Designing a minibinder against a Roseobacteraceae DUF6916 protein

The starting design is a helical minibinder of 86 residues that lays its first helix across the strands and neighboring loops of the target, a DUF6916 domain-containing protein from Roseobacteraceae. All structures and effects here come from building and comparing computer models, not from measurement.

Target sequence: MDIATLTPEQFEPLIGQPVSVATSQGELALTVVSVAPHSGDSRPDAAVRTGFTVTLSGPQSPMLEQGAWEITLPGVGAAALFLSPFDQTDTATRYEIIFN

Starting binder: NPKYFPIRRGINRIIFDTGWDEEGRREKKQYAREVLEELERLGIDDPLVRSVAGLLRTALENDDADKIYLAALIMFPVFEAFIRRQ

Predicted complex (target, then binder):
């Protein structure tokens, strides 16, 4: 899929749902936790920077290193998305994908 | 390595999650301060990381959001390479 066309409205129905990340060890499920508000949030210039952030949660281990991962979004398709771990607890690792 | 997450997140925020209006420029400066504070707190002495942190610090001292952004663009691969060496 063309990542330049992804919208927050495509992710909002996925909140609470798993997405699949292709890894060398097989597929890893990450649950979509939130979609940050639209360009009016902290990004007022939508014409130049239409941005949103998707937060995901996965198992504490394995942790996916920051980078481009092939992610399958149910009902949308698959794309290579830049995934960044930003928090890890005893039970979970949280990731964000930032679209600008 | 979770101890580096605040720095990584600050760099990502400067590059990807802040705009170019007055508020976005102010946010870049705030994230730059946070990145520099965290680098100092962790005592990171890697020469390349320190060199690019110097660029970020100079840009912040000059109140130059454009150069803060450029320094963050350089810091991104530099800091990721540092993390991988740990």
């Amino acid at each position: 899929m063309d990542i330049a066309t992804l919208t927050p409205e495509q992710f909002e129905p996925l909140i609470g749902q798993p997405v699949s990340v292709a890894t060398s060890q097989g597929e890893l499920a990450l649950t979509v936790v939130s979609v940050a508000p639209h360009s009016g949030d902290s990004r007022p210039d939508a014409a130049v920077r239409t941005g949103f952030t998707v937060t995901l949660s996965g198992p504490q281990s394995p942790m996916l290193e920051q980078g481009a991962w092939e992610i399958t979004l149910p009902g949308v398709g698959a794309a290579a998305l830049f995934l960044s771990p930003f928090d890890q607890t005893d039970t979970a690792t949280r990731y964000e994908i930032i679209f600008n | 390595n979770p101890k580096y997450f605040p720095i990584r997140r600050g760099i990502n925020r400067i590059i990807f999650d802040t705009g170019w209006d007055e508020e976005g420029r102010r946010e870049k400066k705030q994230y730059a301060r946070e990145v520099l504070e965290e680098l100092e707190r962790l005592g990171i002495d890697d020469p390349l990381v320190r060199s690019v942190a110097g660029l970020l610090r100079t840009a912040l001292e000059n109140d130059d959001a454009d150069k803060i952004y450029l320094a963050a663009l350089i810091m991104f691969p530099v800091f990721e390479a540092f993390i991988r060496r740990q």

Along binder helix 1, Phe5 rests against target Met63, Pro85, Phe86 and Asp87. Binder Arg9 and Arg13 form salt bridges with target Glu96, and Arg9 also lies against target Phe86. Binder Asn12 hydrogen-bonds to target Gln66 and Ser84, while binder Phe16 and Asp17 meet target Ile98. Target Gln66 also touches binder Arg8 and hydrogen-bonds to Glu80 of binder helix 4.

Every mutation is in the binder, and each candidate is compared with the parent sequence, the best design up to that point.

1. What does Phe5Val + Arg9Thr do in helix 1? Prediction: The pair is computed to be unfavorable. Phe5 offered a broad ring to the patch around target Pro85, and Arg9 reached target Glu96. The candidate cannot be placed reliably, so its contacts are unknown, but two short side chains probably sacrifice both packing and charge pairing. The parent sequence stays.

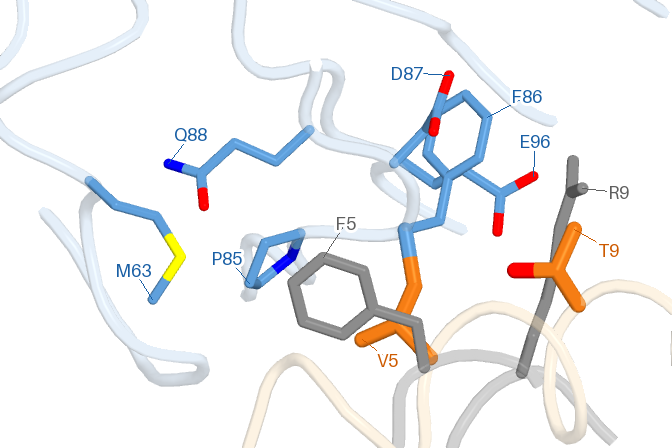
Phe5Val + Arg9Thr, with old side chains in gray, new ones in orange, and target residues including Met63, Phe86 and Glu96 in blue. Here and below, any dashes link polar atoms that lie close in one sampled model; some don't hold up in repeat predictions, and the text doesn't count them.

2. How does Glu23Gln + Glu27Lys in helix 2 fare? Prediction: It is predicted to be neutral. Neither glutamate had a lasting target contact, whereas Gln23 touches target Ser39 and Lys27 hydrogen-bonds to it. Polar contacts with a loop may gain little over contacts with water, and the pair is not kept.

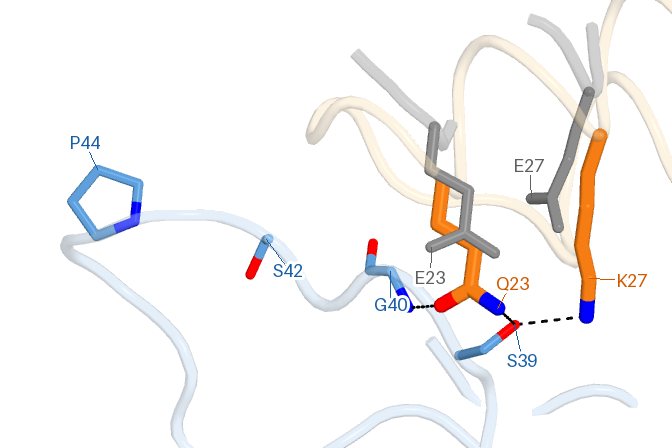
Glu23Gln + Glu27Lys beside target Ser39, Gly40, Ser42 and Pro44.

3. What follows from Pro2Leu + Phe5Lys, early in helix 1? Prediction: These mutations are predicted to diminish binding and are dropped. Pro2 only grazed target Gln88, while Phe5 covered a largely nonpolar patch. No dependable arrangement emerges for the candidate. A charged lysine seems a poor substitute for the ring, though its effect cannot be separated from that of Leu2.

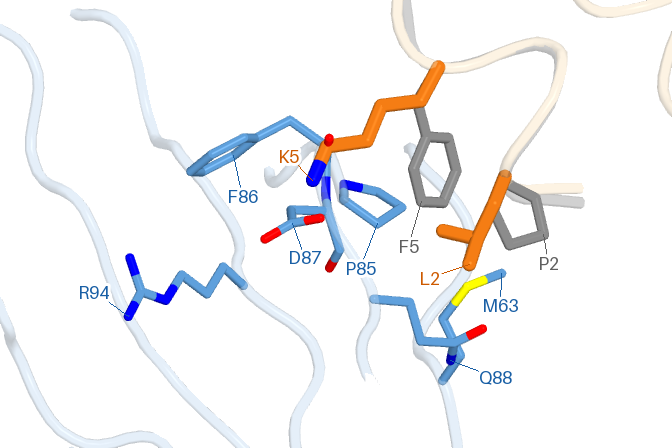
Pro2Leu + Phe5Lys laid onto the parent's pose, with target Met63, Pro85, Phe86 and Gln88.

4. What is the effect of Arg9Lys + Tyr69Val? Prediction: The computed effect is unfavorable, so the parent sequence stands. Arg9 engaged target Phe86 and Glu96, whereas Tyr69 in helix 4 had no persistent partner on the target. The new binding geometry is uncertain. Lysine keeps the charge but lacks arginine's flat guanidinium group, which may matter here; losing the tyrosine could also disturb the binder itself.

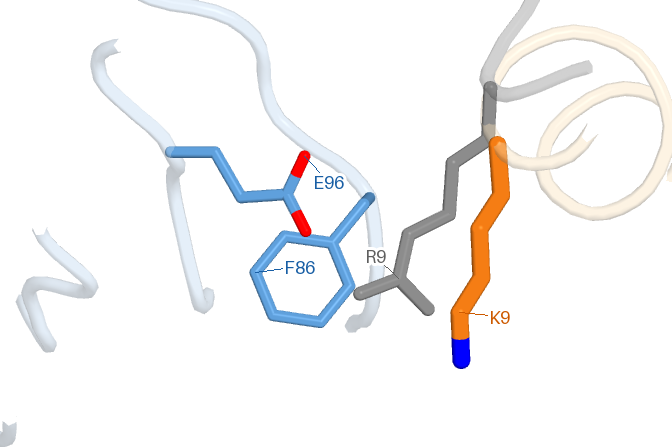
Arg9Lys with target Phe86 and Glu96.

5. What happens with Asn12Thr + Phe76Trp? Prediction: This candidate is predicted to be deleterious and is set aside. Asn12 linked target Gln66 and Ser84, and Phe76 in helix 4 brushed target Gln66 and Phe82. Threonine may fall short of those hydrogen bonds, or tryptophan may crowd the interface, but the modelled complex is too uncertain to tell.

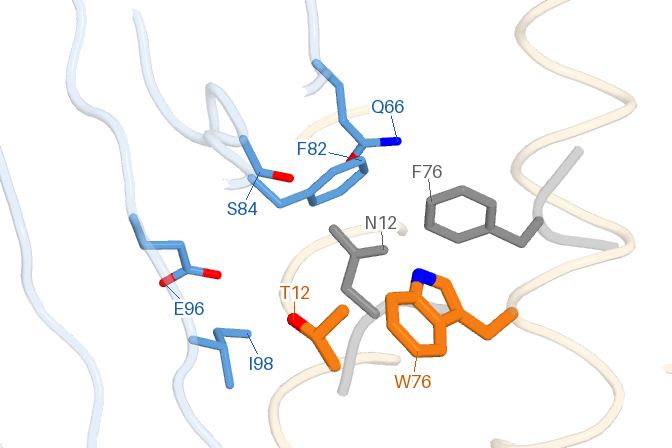
Asn12Thr + Phe76Trp near target Gln66, Phe82 and Ser84.

6. How does the design respond to Arg8Glu + Phe16Val? Prediction: Binding is predicted to diminish, and neither mutation is retained. Arg8 lay against target Gln66 and Phe16 against target Ile98; their replacements cannot be located with confidence. Glutamate might be repelled by nearby target Glu65, and valine might be too short to cover the isoleucine.

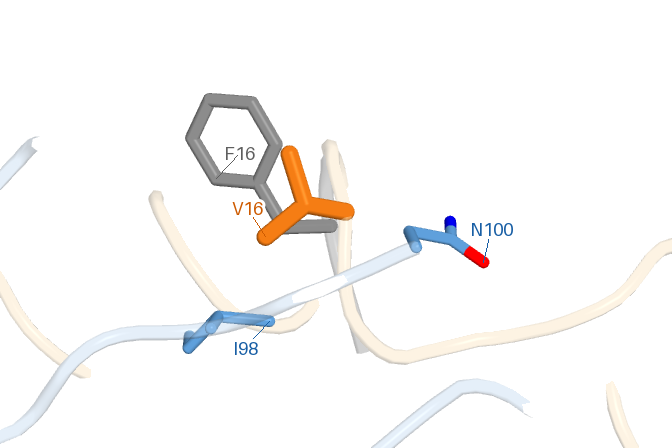
Phe16Val with target Ile98 and Asn100.

7. What comes of Phe5Asn + Arg9Lys? Prediction: The combination is computed to be unfavorable and is discarded. Both original residues leaned on target Phe86, and without them the binder finds no trustworthy placement. This fits a preference for a ring at position 5 and arginine at position 9, although neither is tested alone.

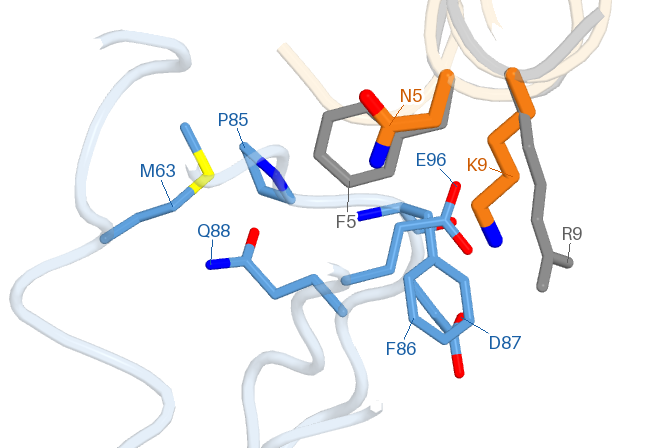
Phe5Asn + Arg9Lys laid onto the parent's pose, with target Met63, Pro85, Phe86 and Glu96.

8. What does Phe16Ile + Glu80His do? Prediction: It is predicted to be deleterious, leaving the parent sequence unchanged. Phe16 covered target Ile98 and Glu80 hydrogen-bonded to target Gln66, but the new contacts are unresolved. Isoleucine, like valine, branches close to the backbone and may fit this helical site poorly. Replacing the glutamate could equally be responsible.

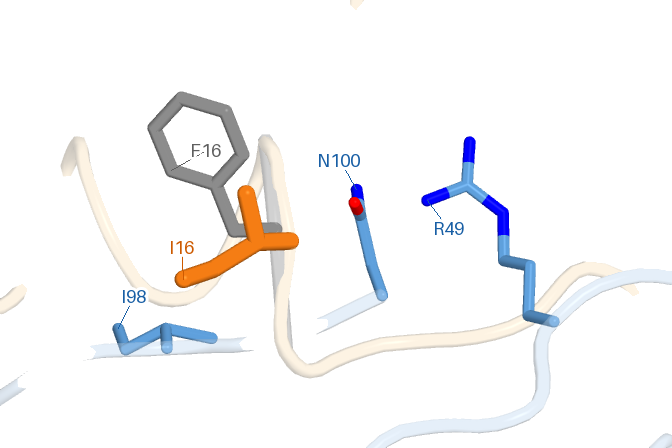
Phe16Ile laid onto the parent's pose, with target Arg49, Ile98 and Asn100.

9. How does Phe16Leu + Thr18Ala fare? Prediction: The pair is predicted to boost binding greatly, and this candidate becomes the parent sequence. Leu16 keeps the contact with target Ile98 and adds packing and a backbone hydrogen bond with target Asn100. Binder Arg9 also now presses against target Glu96. Loop position 18 has no stable target contact before or after. Leucine suits helices and branches farther out than valine or isoleucine, so it plausibly fits better, though Ala18 may help indirectly.

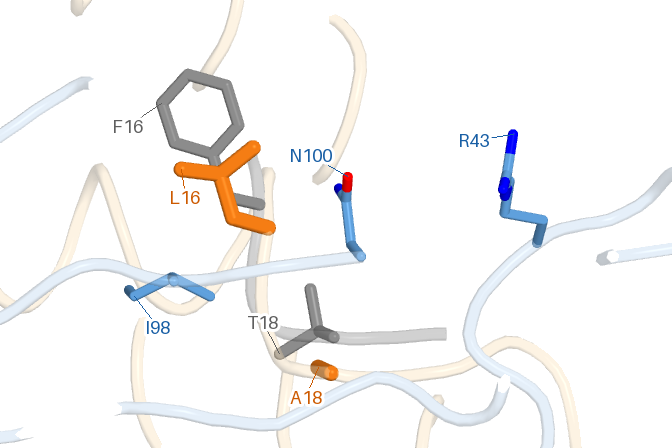
Phe16Leu + Thr18Ala near target Arg43, Ile98 and Asn100.

10. What is the effect of Asn12Phe + Asp17Thr? Prediction: The change is computed to be unfavorable and is not adopted. Phe12 lies against target Gln66 and Ser84 without asparagine's hydrogen bonds. Thr17 touches target His38, as Asp17 does in the current parent. Elsewhere, binder Arg8 loses a salt bridge to target Glu65, and binder Glu80 loses both its hydrogen bond to target Gln66 and its potentially repulsive approach to Glu65. Covering polar groups with a ring probably fails to repay the broken polar network.

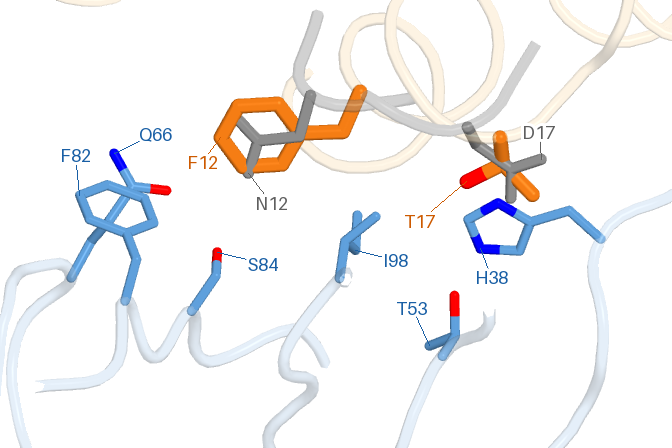
Asn12Phe + Asp17Thr with target His38, Gln66 and Ser84.

11. What happens with Asn1Tyr + Arg9Tyr? Prediction: A strongly deleterious effect is predicted, so the parent sequence stays. Asn1, at the binder's tip, only skimmed target Met63, while Arg9 engaged target Phe86 and Glu96. The candidate has no reliable position on the target. Because tyrosine cannot supply the salt bridge, position 9 is the likelier cause.

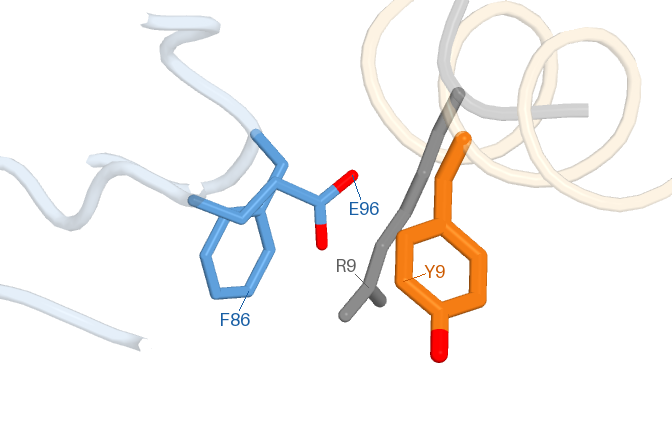
Arg9Tyr beside target Phe86 and Glu96.

12. What follows from Asn1Ser + Asp17Gly? Prediction: This pair is computed to be favorable, and both mutations enter the parent sequence. Ser1 gives up the faint contact with target Met63. At the end of helix 1, Gly17 makes a backbone hydrogen bond to target His38, where aspartate simply rested against it. Removing the side chain may let the backbone settle into a better position, although a contribution from Ser1 is possible.

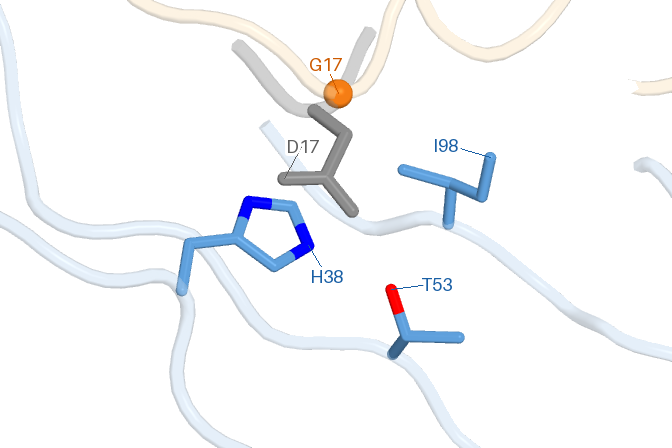
Asp17Gly with target His38, Thr53 and Ile98.

13. How does the design respond to Gly17Asn + Glu80Leu? Prediction: Binding is predicted to diminish sharply, and the candidate is dropped. Asn17 keeps the backbone bond to target His38, packs against it, and adds hydrogen bonds to target His38 and Thr53. Leu80 has no lasting target contact, so the bond to target Gln66 disappears along with the like-charge pairing near target Glu65. That lost bond may outweigh the gains, or asparagine may strain the helix end. Extra contacts at one site do not ensure a better design.

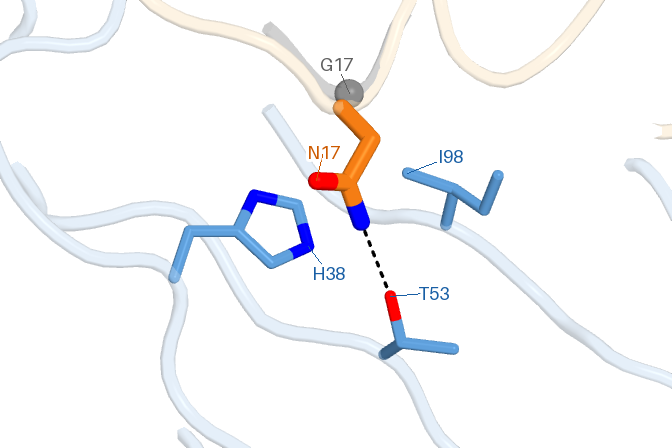
Gly17Asn near target His38, Thr53 and Ile98.

14. What comes of Arg8Gln + Arg13Tyr in helix 1? Prediction: The mutations are predicted to be beneficial together and are carried forward. Gln8 stays against target Gln66 but lacks arginine's salt bridge to target Glu65. Tyr13 exchanges a salt bridge with target Glu96 for a hydrogen bond, and lies against both Glu96 and Ile98. A ring with a polar tip seems well suited to this mixed surface, perhaps more than offsetting the lost charge pairs, but neither mutation is tested separately.

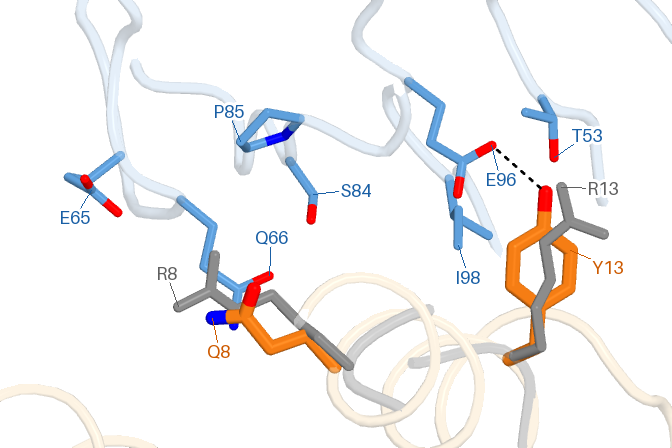
Arg8Gln + Arg13Tyr with target Glu65, Gln66, Glu96 and Ile98.

15. What does Asp66Glu + Pro77Val do in helix 4? Prediction: The computed effect is neutral, and the parent sequence is retained. Neither position holds a target contact before or after, which probably explains the indifference.

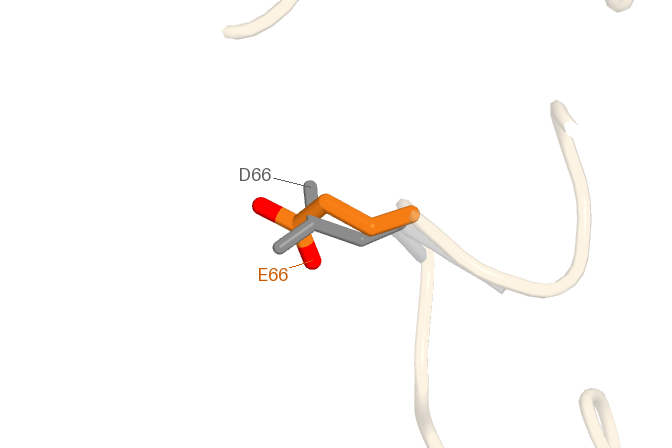
Asp66Glu, with no target residue close enough to draw.

16. How does Ala72Gly + Ile83Val, also in helix 4, fare? Prediction: Predicted binding is essentially unchanged, so the pair is not kept. Neither the old nor the new residues engage the target consistently. Binder Asp21 gains a contact with target Gly40, with no evident benefit.

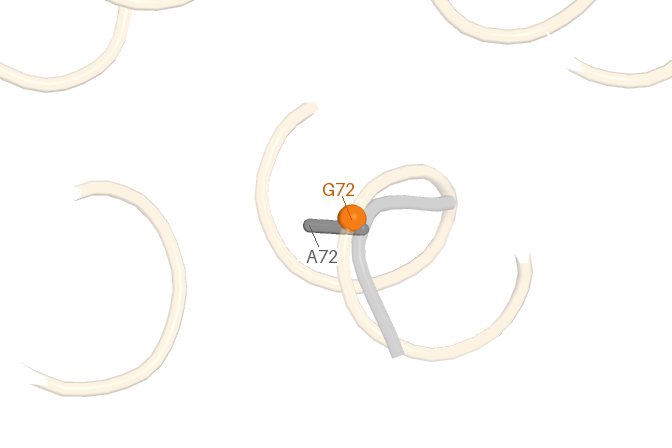
Ala72Gly, with no target residue near enough to be shown.

The best design is candidate 14, computed to be far more favorable than the start and modelled with a confident interface. It carries Asn1Ser + Arg8Gln + Arg13Tyr + Phe16Leu + Asp17Gly + Thr18Ala.

Final binder: SPKYFPIQRGINYIILGAGWDEEGRREKKQYAREVLEELERLGIDDPLVRSVAGLLRTALENDDADKIYLAALIMFPVFEAFIRRQ

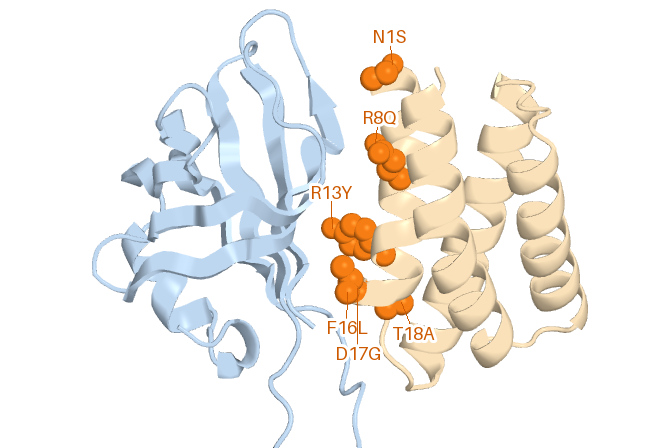
The final complex, with the target in pale blue, the binder in pale orange, and side chains that differ from the start as orange spheres.

For this target, the predictions favor an interface carried by binder helix 1. They point to an aromatic ring at position 5 for the patch around target Met63, Pro85 and Phe86, arginine at 9 for target Phe86 and Glu96, and asparagine at 12 to hydrogen-bond with target Gln66 and Ser84. Glutamine serves at 8 alongside tyrosine at 13, which spans target Glu96 and Ile98. Toward the helix end, they favor leucine at 16 against target Ile98 and glycine at 17 for a backbone bond to target His38. In supporting roles, binder Glu80 hydrogen-bonds to target Gln66, binder Phe76 rests on target Phe82, and binder Glu23 hydrogen-bonds to target Ser39.

The predictions argue against small or polar residues at binder position 5, replacing Arg9 even with lysine, glutamate at 8, valine or isoleucine at 16, and giving up the hydrogen bonds of Asn12 or Glu80. Changes at helix 4 sites that lack target contacts offer no computed gain. Because every candidate changes two residues, each of these single-position preferences remains an inference.